# Side-chain swaps in a minibinder against an SRPBCC family protein

The binder covers a surface made mostly of β-strands on an SRPBCC family protein from Gammaproteobacteria. Leucine and isoleucine side chains lie among polar and charged groups here, and the 79-residue minibinder meets them with two helices and the connecting loop. All structures and outcomes below are computer predictions of binding, not measurements.

Target sequence: MVNMMECITVSDVINVSVEEVWKKISAFDEFSDYHPGAVRSFYLHQAADQQGSIRRVEMSDGYVEELLVNIDPKNYHLEYSILKSSFPLDGYSAEIKLIPVTQDNRTFIQWNVSFTTTHPSPEALVAEIKNNVLIAGINGLNDYFSKS

Starting binder sequence: SPEDEPPDERAEWERAYIRLLSQILERLMAWLAERGERVSRELAQDALESVYDWMDAGLDPDDADALWEQFYRRFLLGR

This is the structural model for those sequences.
């Protein structure tokens, strides 16, 4: 049986320059600096040219281990996928794109994820990821930069 | 599993795991780069599992050469 693929996209504006946002998100092991759900994050493997790096991210109720699949600093684009998870997520792939908002020295961010799941309530899991991973992460970035 | 160990033994296990995994992934990525390829999700998963199984079996975490030969034969030979 093939589970249906779930897709989630969130977009927002971060109130600092694209270079500042990129510097933070492209530091693949620094996820816990800004994401309110993350207790700690660290490299399991740090690749010399970044692609192929693997991070572990720990939350109060679980963990994920994620591969940096592709990173393109020219276009402010990265892709990562989950290798191992305590959550019922299969084939989880994500990408982040940044675009400068040149009039205001701000950043447009788009965060896309896709996955399949055997969770008995996939709609509830989708809502949880949208709100507690993606929206919370973007709000966390804004909070992080408002304090610096 | 590492989460079930006392904290000091868990930390030593994690350090050895990270060290061995990095050696295997460096070799894997070099082998793939010679072929014009990047590491896939599936091969990265295979590497993580292979390193875990090696250490869970009590094999020498400093013998990256032996693990690499085993990994190569299982996953890369004939590609």
């Amino acid at each position: 049986m093939v589970n249906m693929m779930e897709c989630i996209t969130v977009s927002d504006v971060i109130n600092v320059s694209v270079e500042e946002v990129w510097k933070k998100i492209s530091a693949f092991d620094e996820f816990s600096d800004y994401h309110p759900g993350a207790v700690r994050s660290f490299y399991l493997h740090q690749a010399a040219d970044q692609q192929g790096s693997i991070r572990r991210v720990e939350m109060s109720d679980g963990y994920v281990e994620e591969l940096l699949v592709n990173i393109d600093p020219k276009n402010y684009h990265l892709e990562y996928s989950i290798l191992k998870s305590s959550f019922p997520l299969d084939g989880y792939s994500a990408e982040i794109k940044l675009i400068p908002v040149t009039q205001d020295n701000r950043t447009f961010i788009q965060w896309n994820v896709s996955f399949t799941t055997t969770h008995p309530s996939p709609e509830a899991l989708v809502a949880e990821i949208k709100n507690n991973v993606l929206i919370a992460g973007i709000n966390g970035l804004n909070d992080y930069f408002s304090k610096s | 599993s590492p989460e079930d160990e006392p904290p000091d033994e868990r930390a030593e296990w994690e350090r050895a795991y990270i060290r061995l995994l990095s050696q295997i992934l460096e070799r894997l990525m070099a082998w793939l780069a010679e072929r014009g390829e990047r590491v896939s999700r599936e091969l990265a998963q295979d590497a993580l599992e292979s390193v875990y199984d090696w250490m869970d079996a009590g094999l020498d975490p400093d013998d990256a050469d032996a693990l690499w030969e085993q990994f190569y034969r299982r996953f890369l030979l004939g590609r």

At the start, binder helix 1 rests on target Leu44, His45, Gly52 and Ile54, the loop reaches target Gln51 and Asn70, and helix 2 gathers around target Leu83. Each mutant is made from and compared with the baseline, meaning the best design so far.

## 1. Ile18Trp

Our model estimates that Ile18Trp greatly diminishes binding. Binder Ile18, in helix 1, rests against target Leu44, whereas the mutant has no reliable bound structure. The indole ring is probably too bulky for this spot.

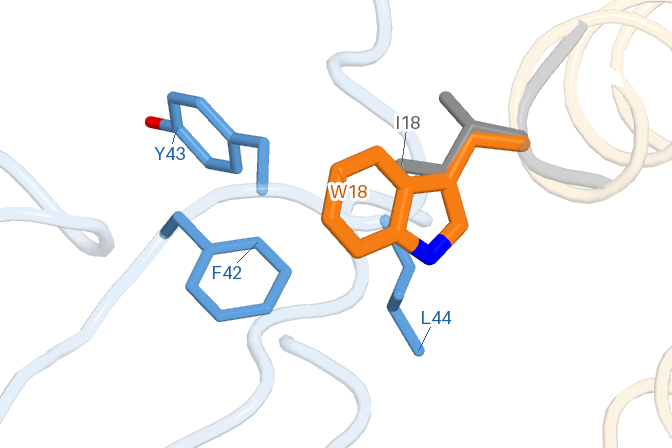
Ile18Trp laid onto the earlier pose, with the old side chain gray, the new one orange, and target Phe42, Tyr43 and Leu44 blue. Dashes in these pictures mark polar contacts in a single prediction; the description keeps to bonds found in a majority of the models.

## 2. Leu25Lys

The short version for Leu25Lys: likely much worse binding. Binder Leu25, in helix 1, lies against target His45 and Ile54. The lysine mutant cannot be placed with confidence, plausibly because it would bury a charge where a nonpolar side chain fits.

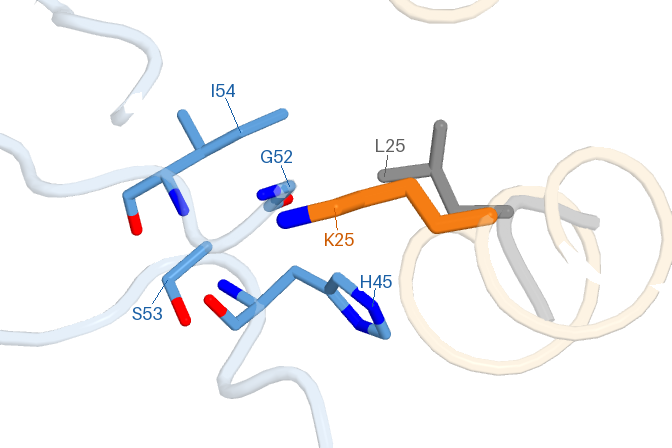
Leu25Lys laid onto the earlier pose, beside target His45, Gly52 and Ile54.

## 3. Ala44Phe

With Ala44Phe, the modelled complex seems far more loosely bound. The methyl group of binder Ala44, in helix 2, meets target Leu83. No dependable pose emerges with phenylalanine, suggesting that the helix sits too close to the target to admit a ring.

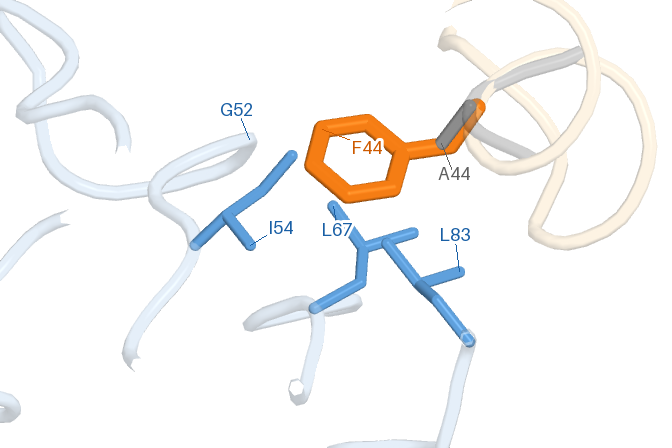
Ala44Phe laid onto the earlier pose, beside target Ile54, Leu67 and Leu83.

## 4. Val39Met

Our model estimates that Val39Met weakens binding. Binder Val39, in the loop, only grazes target Gly52 and Leu67, and the mutant's placement is uncertain. A flexible, unbranched side chain may support the loop less well than valine does.

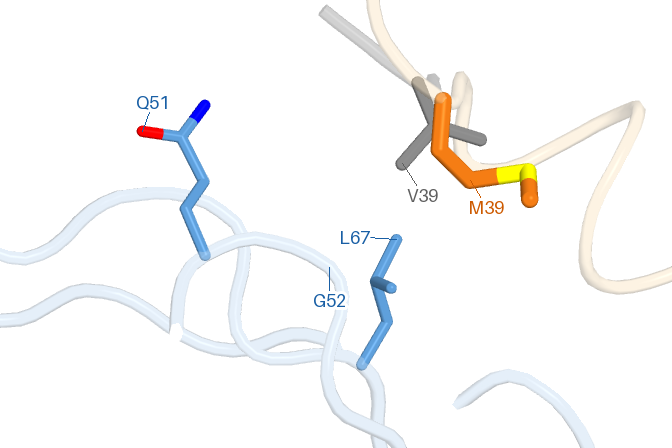
Val39Met with target Gln51, Gly52 and Leu67.

## 5. Arg41Val

The short version for Arg41Val: likely much better binding. Both side chains contact target Leu83 from helix 2, and binder Ser22 gains a hydrogen bond to the backbone of target Leu44. The benefit may come from removing a charge beside a hydrophobic patch. This mutant becomes the baseline.

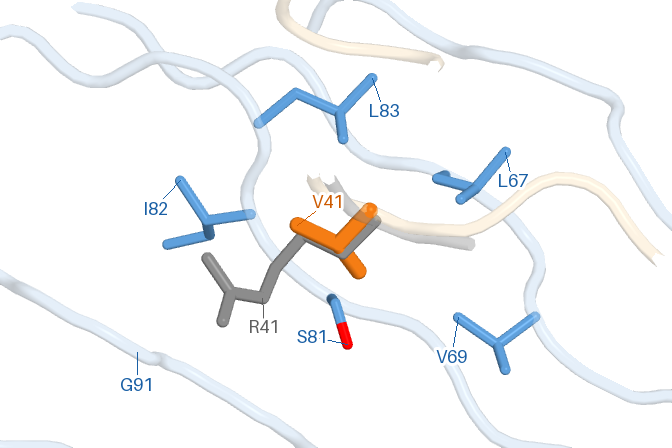
Arg41Val with target Leu67, Val69, Ser81 and Leu83.

## 6. Gln45Arg

With Gln45Arg, the modelled complex seems about as tightly bound. Binder Gln45, in helix 2, leans on target Leu83 and hydrogen-bonds to its backbone. Arginine does both and adds a bond to the backbone of target Ile82, while packing shifts elsewhere. The extra bond brings no clear advantage, so glutamine stays.

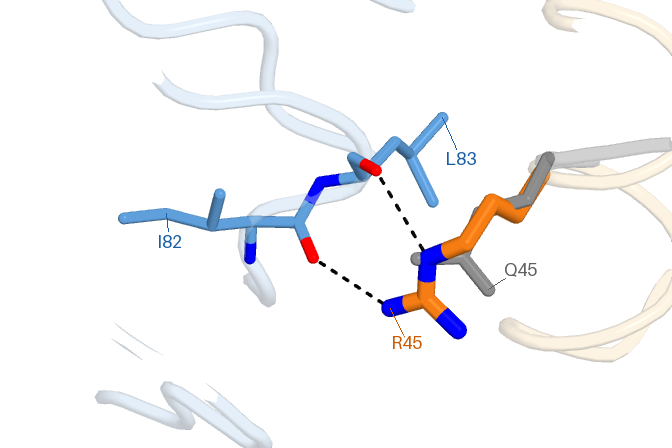
Gln45Arg with target Ile82 and Leu83.

## 7. Leu21Phe

Our model estimates that Leu21Phe diminishes binding. Binder Leu21, in helix 1, touches target Leu44, and phenylalanine also reaches target His45 and Ile54. Other contacts appear too, but binder Ser22 loses its bond to the target Leu44 backbone and binder Val41 leaves target Leu83. The ring may shift how the helices sit, outweighing its added contacts.

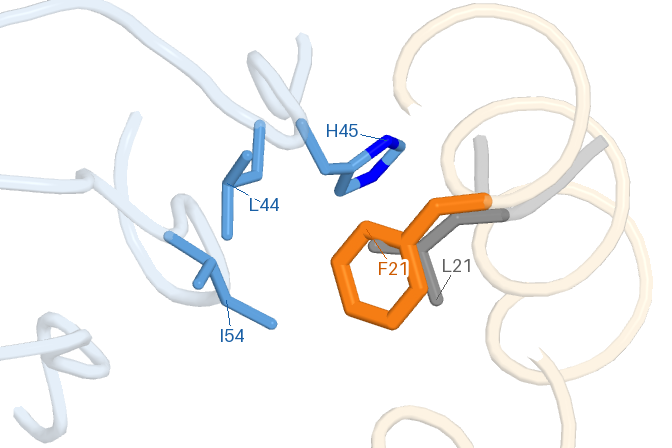
Leu21Phe with target Leu44, His45 and Ile54.

## 8. Val39Ile

The short version for Val39Ile: likely better binding. Like valine, isoleucine only brushes target Gly52 and Leu67, adding a faint touch on target Gln51. These contacts hardly explain the gain, though a slightly larger β-branched residue might steady the loop. The baseline is now Val39Ile/Arg41Val.

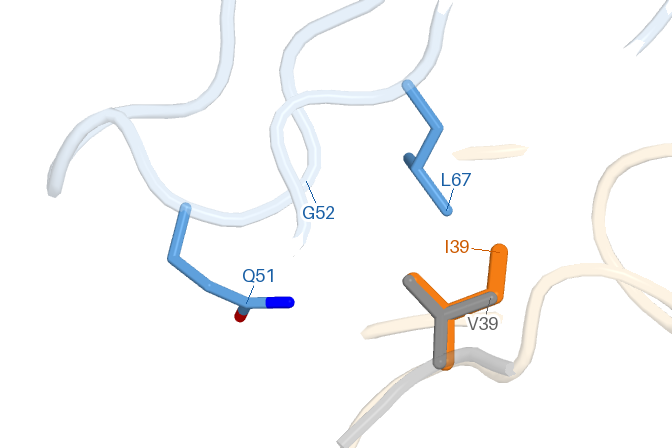
Val39Ile with target Gln51, Gly52 and Leu67.

## 9. Gln45Arg on the Val39Ile/Arg41Val baseline

With Gln45Arg, the predicted complex now seems more loosely bound. Arginine again keeps glutamine's contacts with target Leu83 and adds a bond to the backbone of target Ile82, so the contacts do not account for the drop. A swap that is neutral on one baseline can be costly on another.

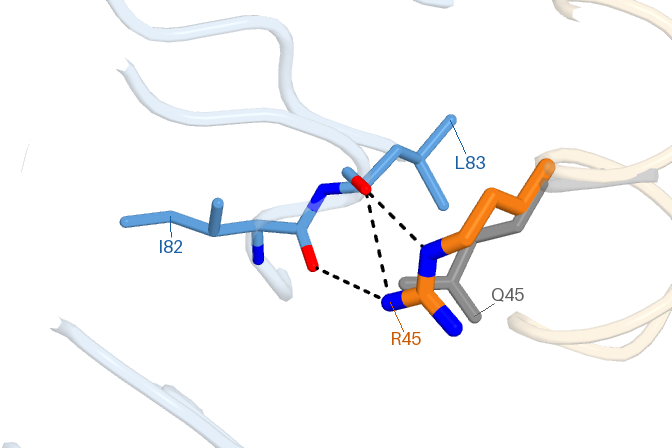
Gln45Arg beside target Ile82 and Leu83.

## 10. Arg38Leu

Our model estimates that Arg38Leu reduces binding. Binder Arg38, in the loop, lies along target Gln51 and hydrogen-bonds to target Asn70. Leucine preserves the packing, but its side chain cannot form the bond, which probably explains the loss.

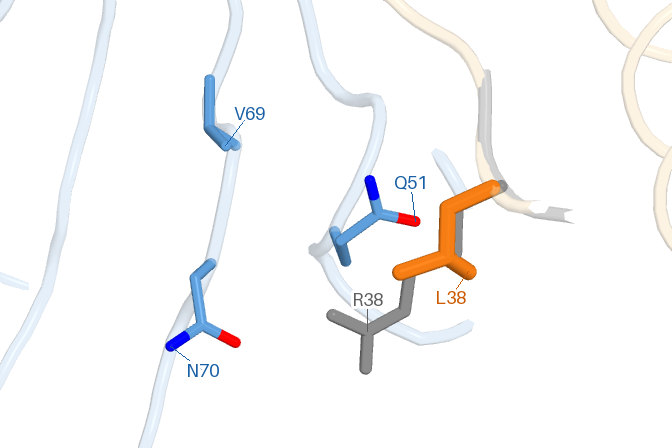
Arg38Leu with target Gln51, Val69 and Asn70.

## 11. Gln45Trp

The short version for Gln45Trp: likely much worse binding. Tryptophan gives up glutamine's packing and backbone hydrogen bond at target Leu83, and only skims that residue and target Lys84. A new salt bridge from binder Glu49 to target Lys84 apparently cannot compensate.

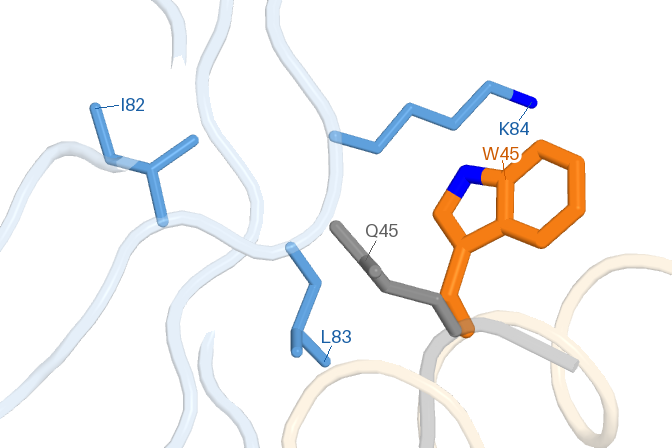
Gln45Trp with target Ile82, Leu83 and Lys84.

## 12. Met29Gln

With Met29Gln, the modelled complex seems about as tightly bound. Binder Met29, in helix 1, sits against target Ala47 and Gly52. Glutamine instead hydrogen-bonds to target His45 and the backbone of target Gln51, while binder Ser22 loses its bond to the target Leu44 backbone. The trade looks roughly even, and methionine stays.

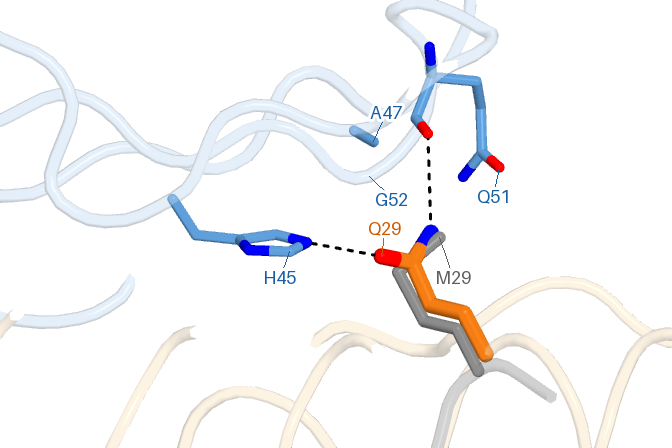
Met29Gln with target His45, Ala47, Gln51 and Gly52.

## 13. Arg38His

Our model estimates that Arg38His diminishes binding. Histidine hydrogen-bonds to target Gln51 in place of arginine's packing there, and binder Ile39 settles against target Leu67. The bond to target Asn70 disappears, as it does with leucine, suggesting that this position needs reach as well as polarity.

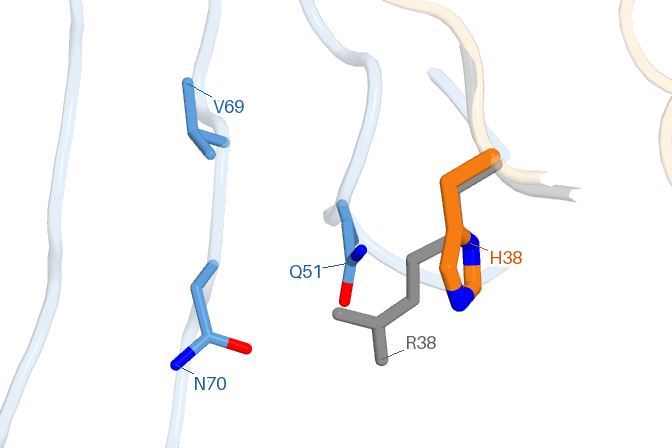
Arg38His with target Gln51, Val69 and Asn70.

## 14. Leu25Met

The short version for Leu25Met: likely better binding. In this baseline, binder Leu25 rests only on target His45, while methionine spans target His45 and Ile54, perhaps thanks to its longer, flexible chain.

Elsewhere, binder Glu3 gains a salt bridge to target Arg56, and binder Tyr17 and Ser22 meet target Leu44 and His45, respectively. Binder Ser22 loses its bond to the target Leu44 backbone, and binder Val41 leaves target Leu83. The swap joins the baseline.

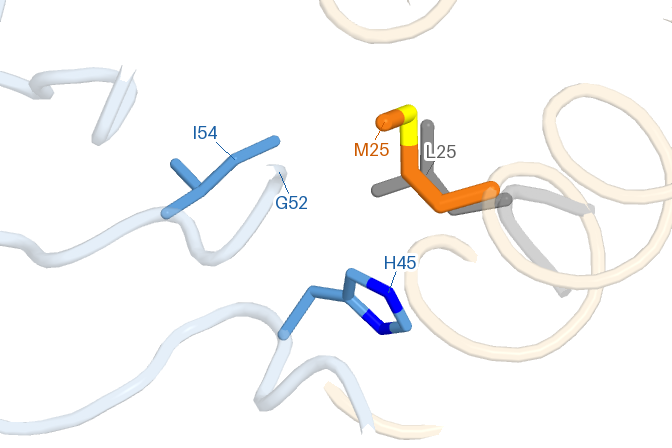
Leu25Met with target His45, Gly52 and Ile54.

## 15. Val41Trp

With Val41Trp, the computed complex seems about as tightly bound. Binder Val41 now touches target Ser81. Tryptophan also covers target Leu67 and Leu83 and bonds to the backbone of target Ile82, but binder Gln45 loses its packing against target Leu83. This tolerance for bulk suggests that arginine's drawback here is its charge. Valine stays.

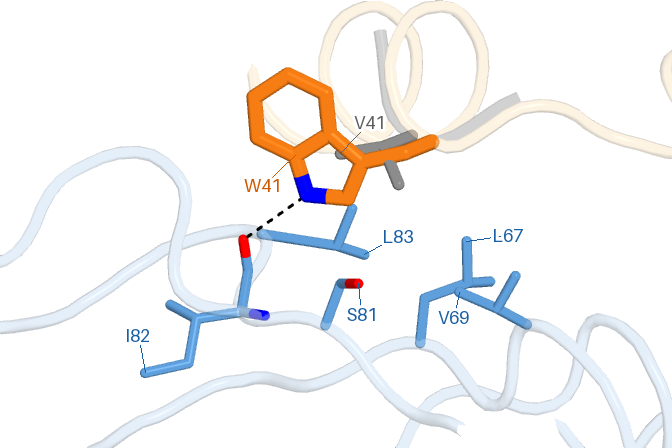
Val41Trp with target Leu67, Ser81, Ile82 and Leu83.

## 16. Tyr52Gln

Our model estimates that Tyr52Gln leaves binding essentially unchanged. Binder Tyr52, in helix 2, contacts target Glu65 and Lys84 and hydrogen-bonds to the glutamate, whereas glutamine scarcely reaches the lysine. Those contacts may matter little, or be offset as binder Ser22 and Val41 regain target Leu44 and Leu83, respectively. The baseline keeps tyrosine.

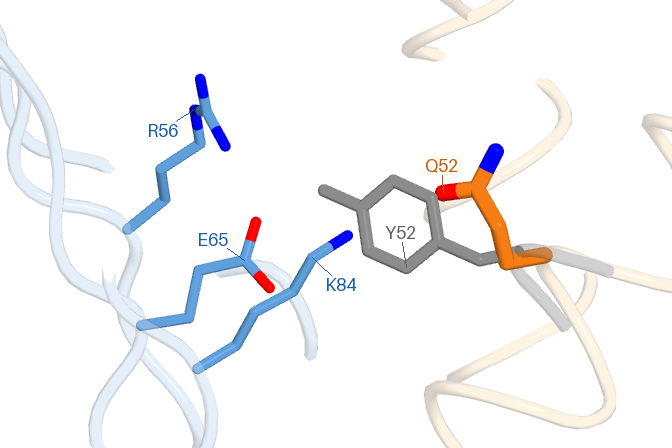
Tyr52Gln with target Arg56, Glu65 and Lys84.

## 17. Ala47Leu

The short version for Ala47Leu: likely no change. Neither residue at this helix 2 position makes lasting contact with the target, which probably explains the tolerance. Contacts shift elsewhere, with binder Gln45 moving its hydrogen bond from the backbone of target Leu83 to that of target Ile82. Alanine is retained.

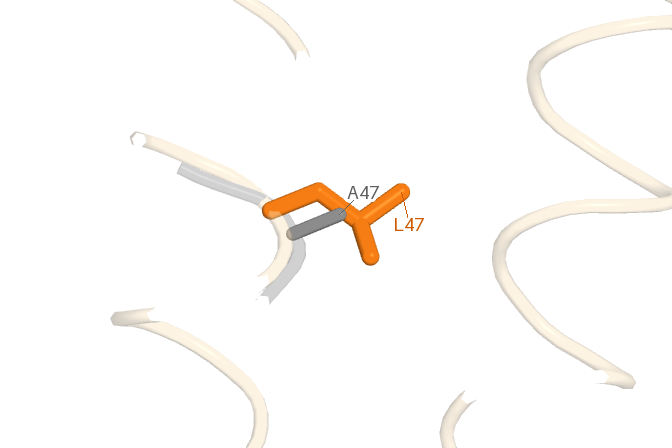
Ala47Leu, with no target residue close enough to be drawn.

## 18. Ile18Leu

With Ile18Leu, the modelled complex seems more loosely bound. Binder Ile18 now contacts target Phe42 and Leu44, but leucine keeps only the latter. Binder Glu14 also loses target Phe42 and its salt bridge to target Arg40, and binder Glu3 loses its bridge to target Arg56. The two side chains are isomers, so shape probably helps seat this end of helix 1.

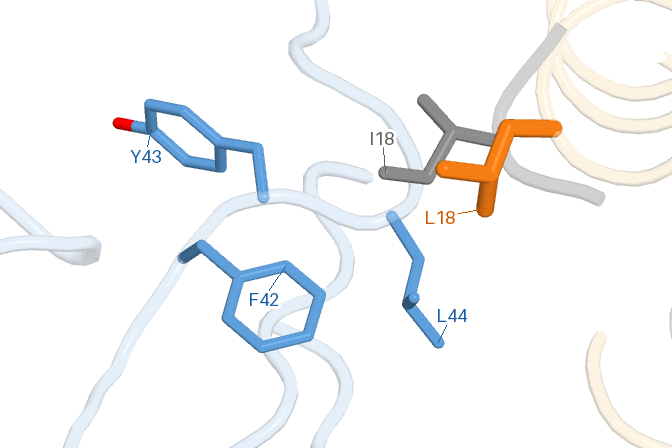
Ile18Leu with target Phe42, Tyr43 and Leu44.

## The best design

The best design is Leu25Met/Val39Ile/Arg41Val. It has a confidently modelled interface and is predicted to bind far better than the start.

Final binder sequence: SPEDEPPDERAEWERAYIRLLSQIMERLMAWLAERGERISVELAQDALESVYDWMDAGLDPDDADALWEQFYRRFLLGR

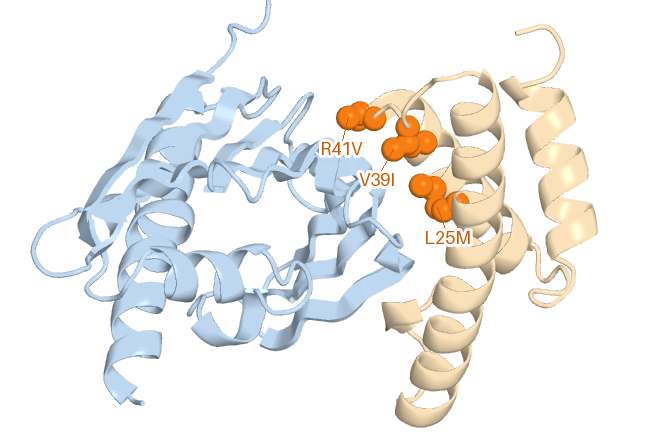
The whole final complex, with the target pale blue, the binder pale orange, and the Leu25Met/Val39Ile/Arg41Val side chains as orange spheres.

## What this target wants from a binder

On helix 1, the predictions favor well-fitted nonpolar side chains: binder Ile18 against target Phe42 and Leu44, binder Leu21 against target Leu44, and binder Met25 across target His45 and Ile54. Binder Glu3 and Glu14 add salt bridges to target Arg56 and Arg40, though no swap tests them directly.

In the loop, they favor a long hydrogen-bond donor, binder Arg38, which reaches target Asn70 and the backbone of target Val69. Beside it, β-branched isoleucine is the best residue tried at binder position 39.

On helix 2, they favor an uncharged residue at binder position 41, where valine and tryptophan fare alike, and a small one at 44, against target Leu67 and Leu83. Binder Gln45 supplies packing and a backbone hydrogen bond at target Leu83. Binder positions 29, 47 and 52 each tolerate the one alternative tried.

The predictions argue against aromatic swaps at binder positions 18, 21, 44 and 45, positive charge at 25 and 41, and shorter side chains at 38. Leucine at 18 and methionine at 39 are also disfavored, and arginine at 45 is neutral at best despite its extra hydrogen bond.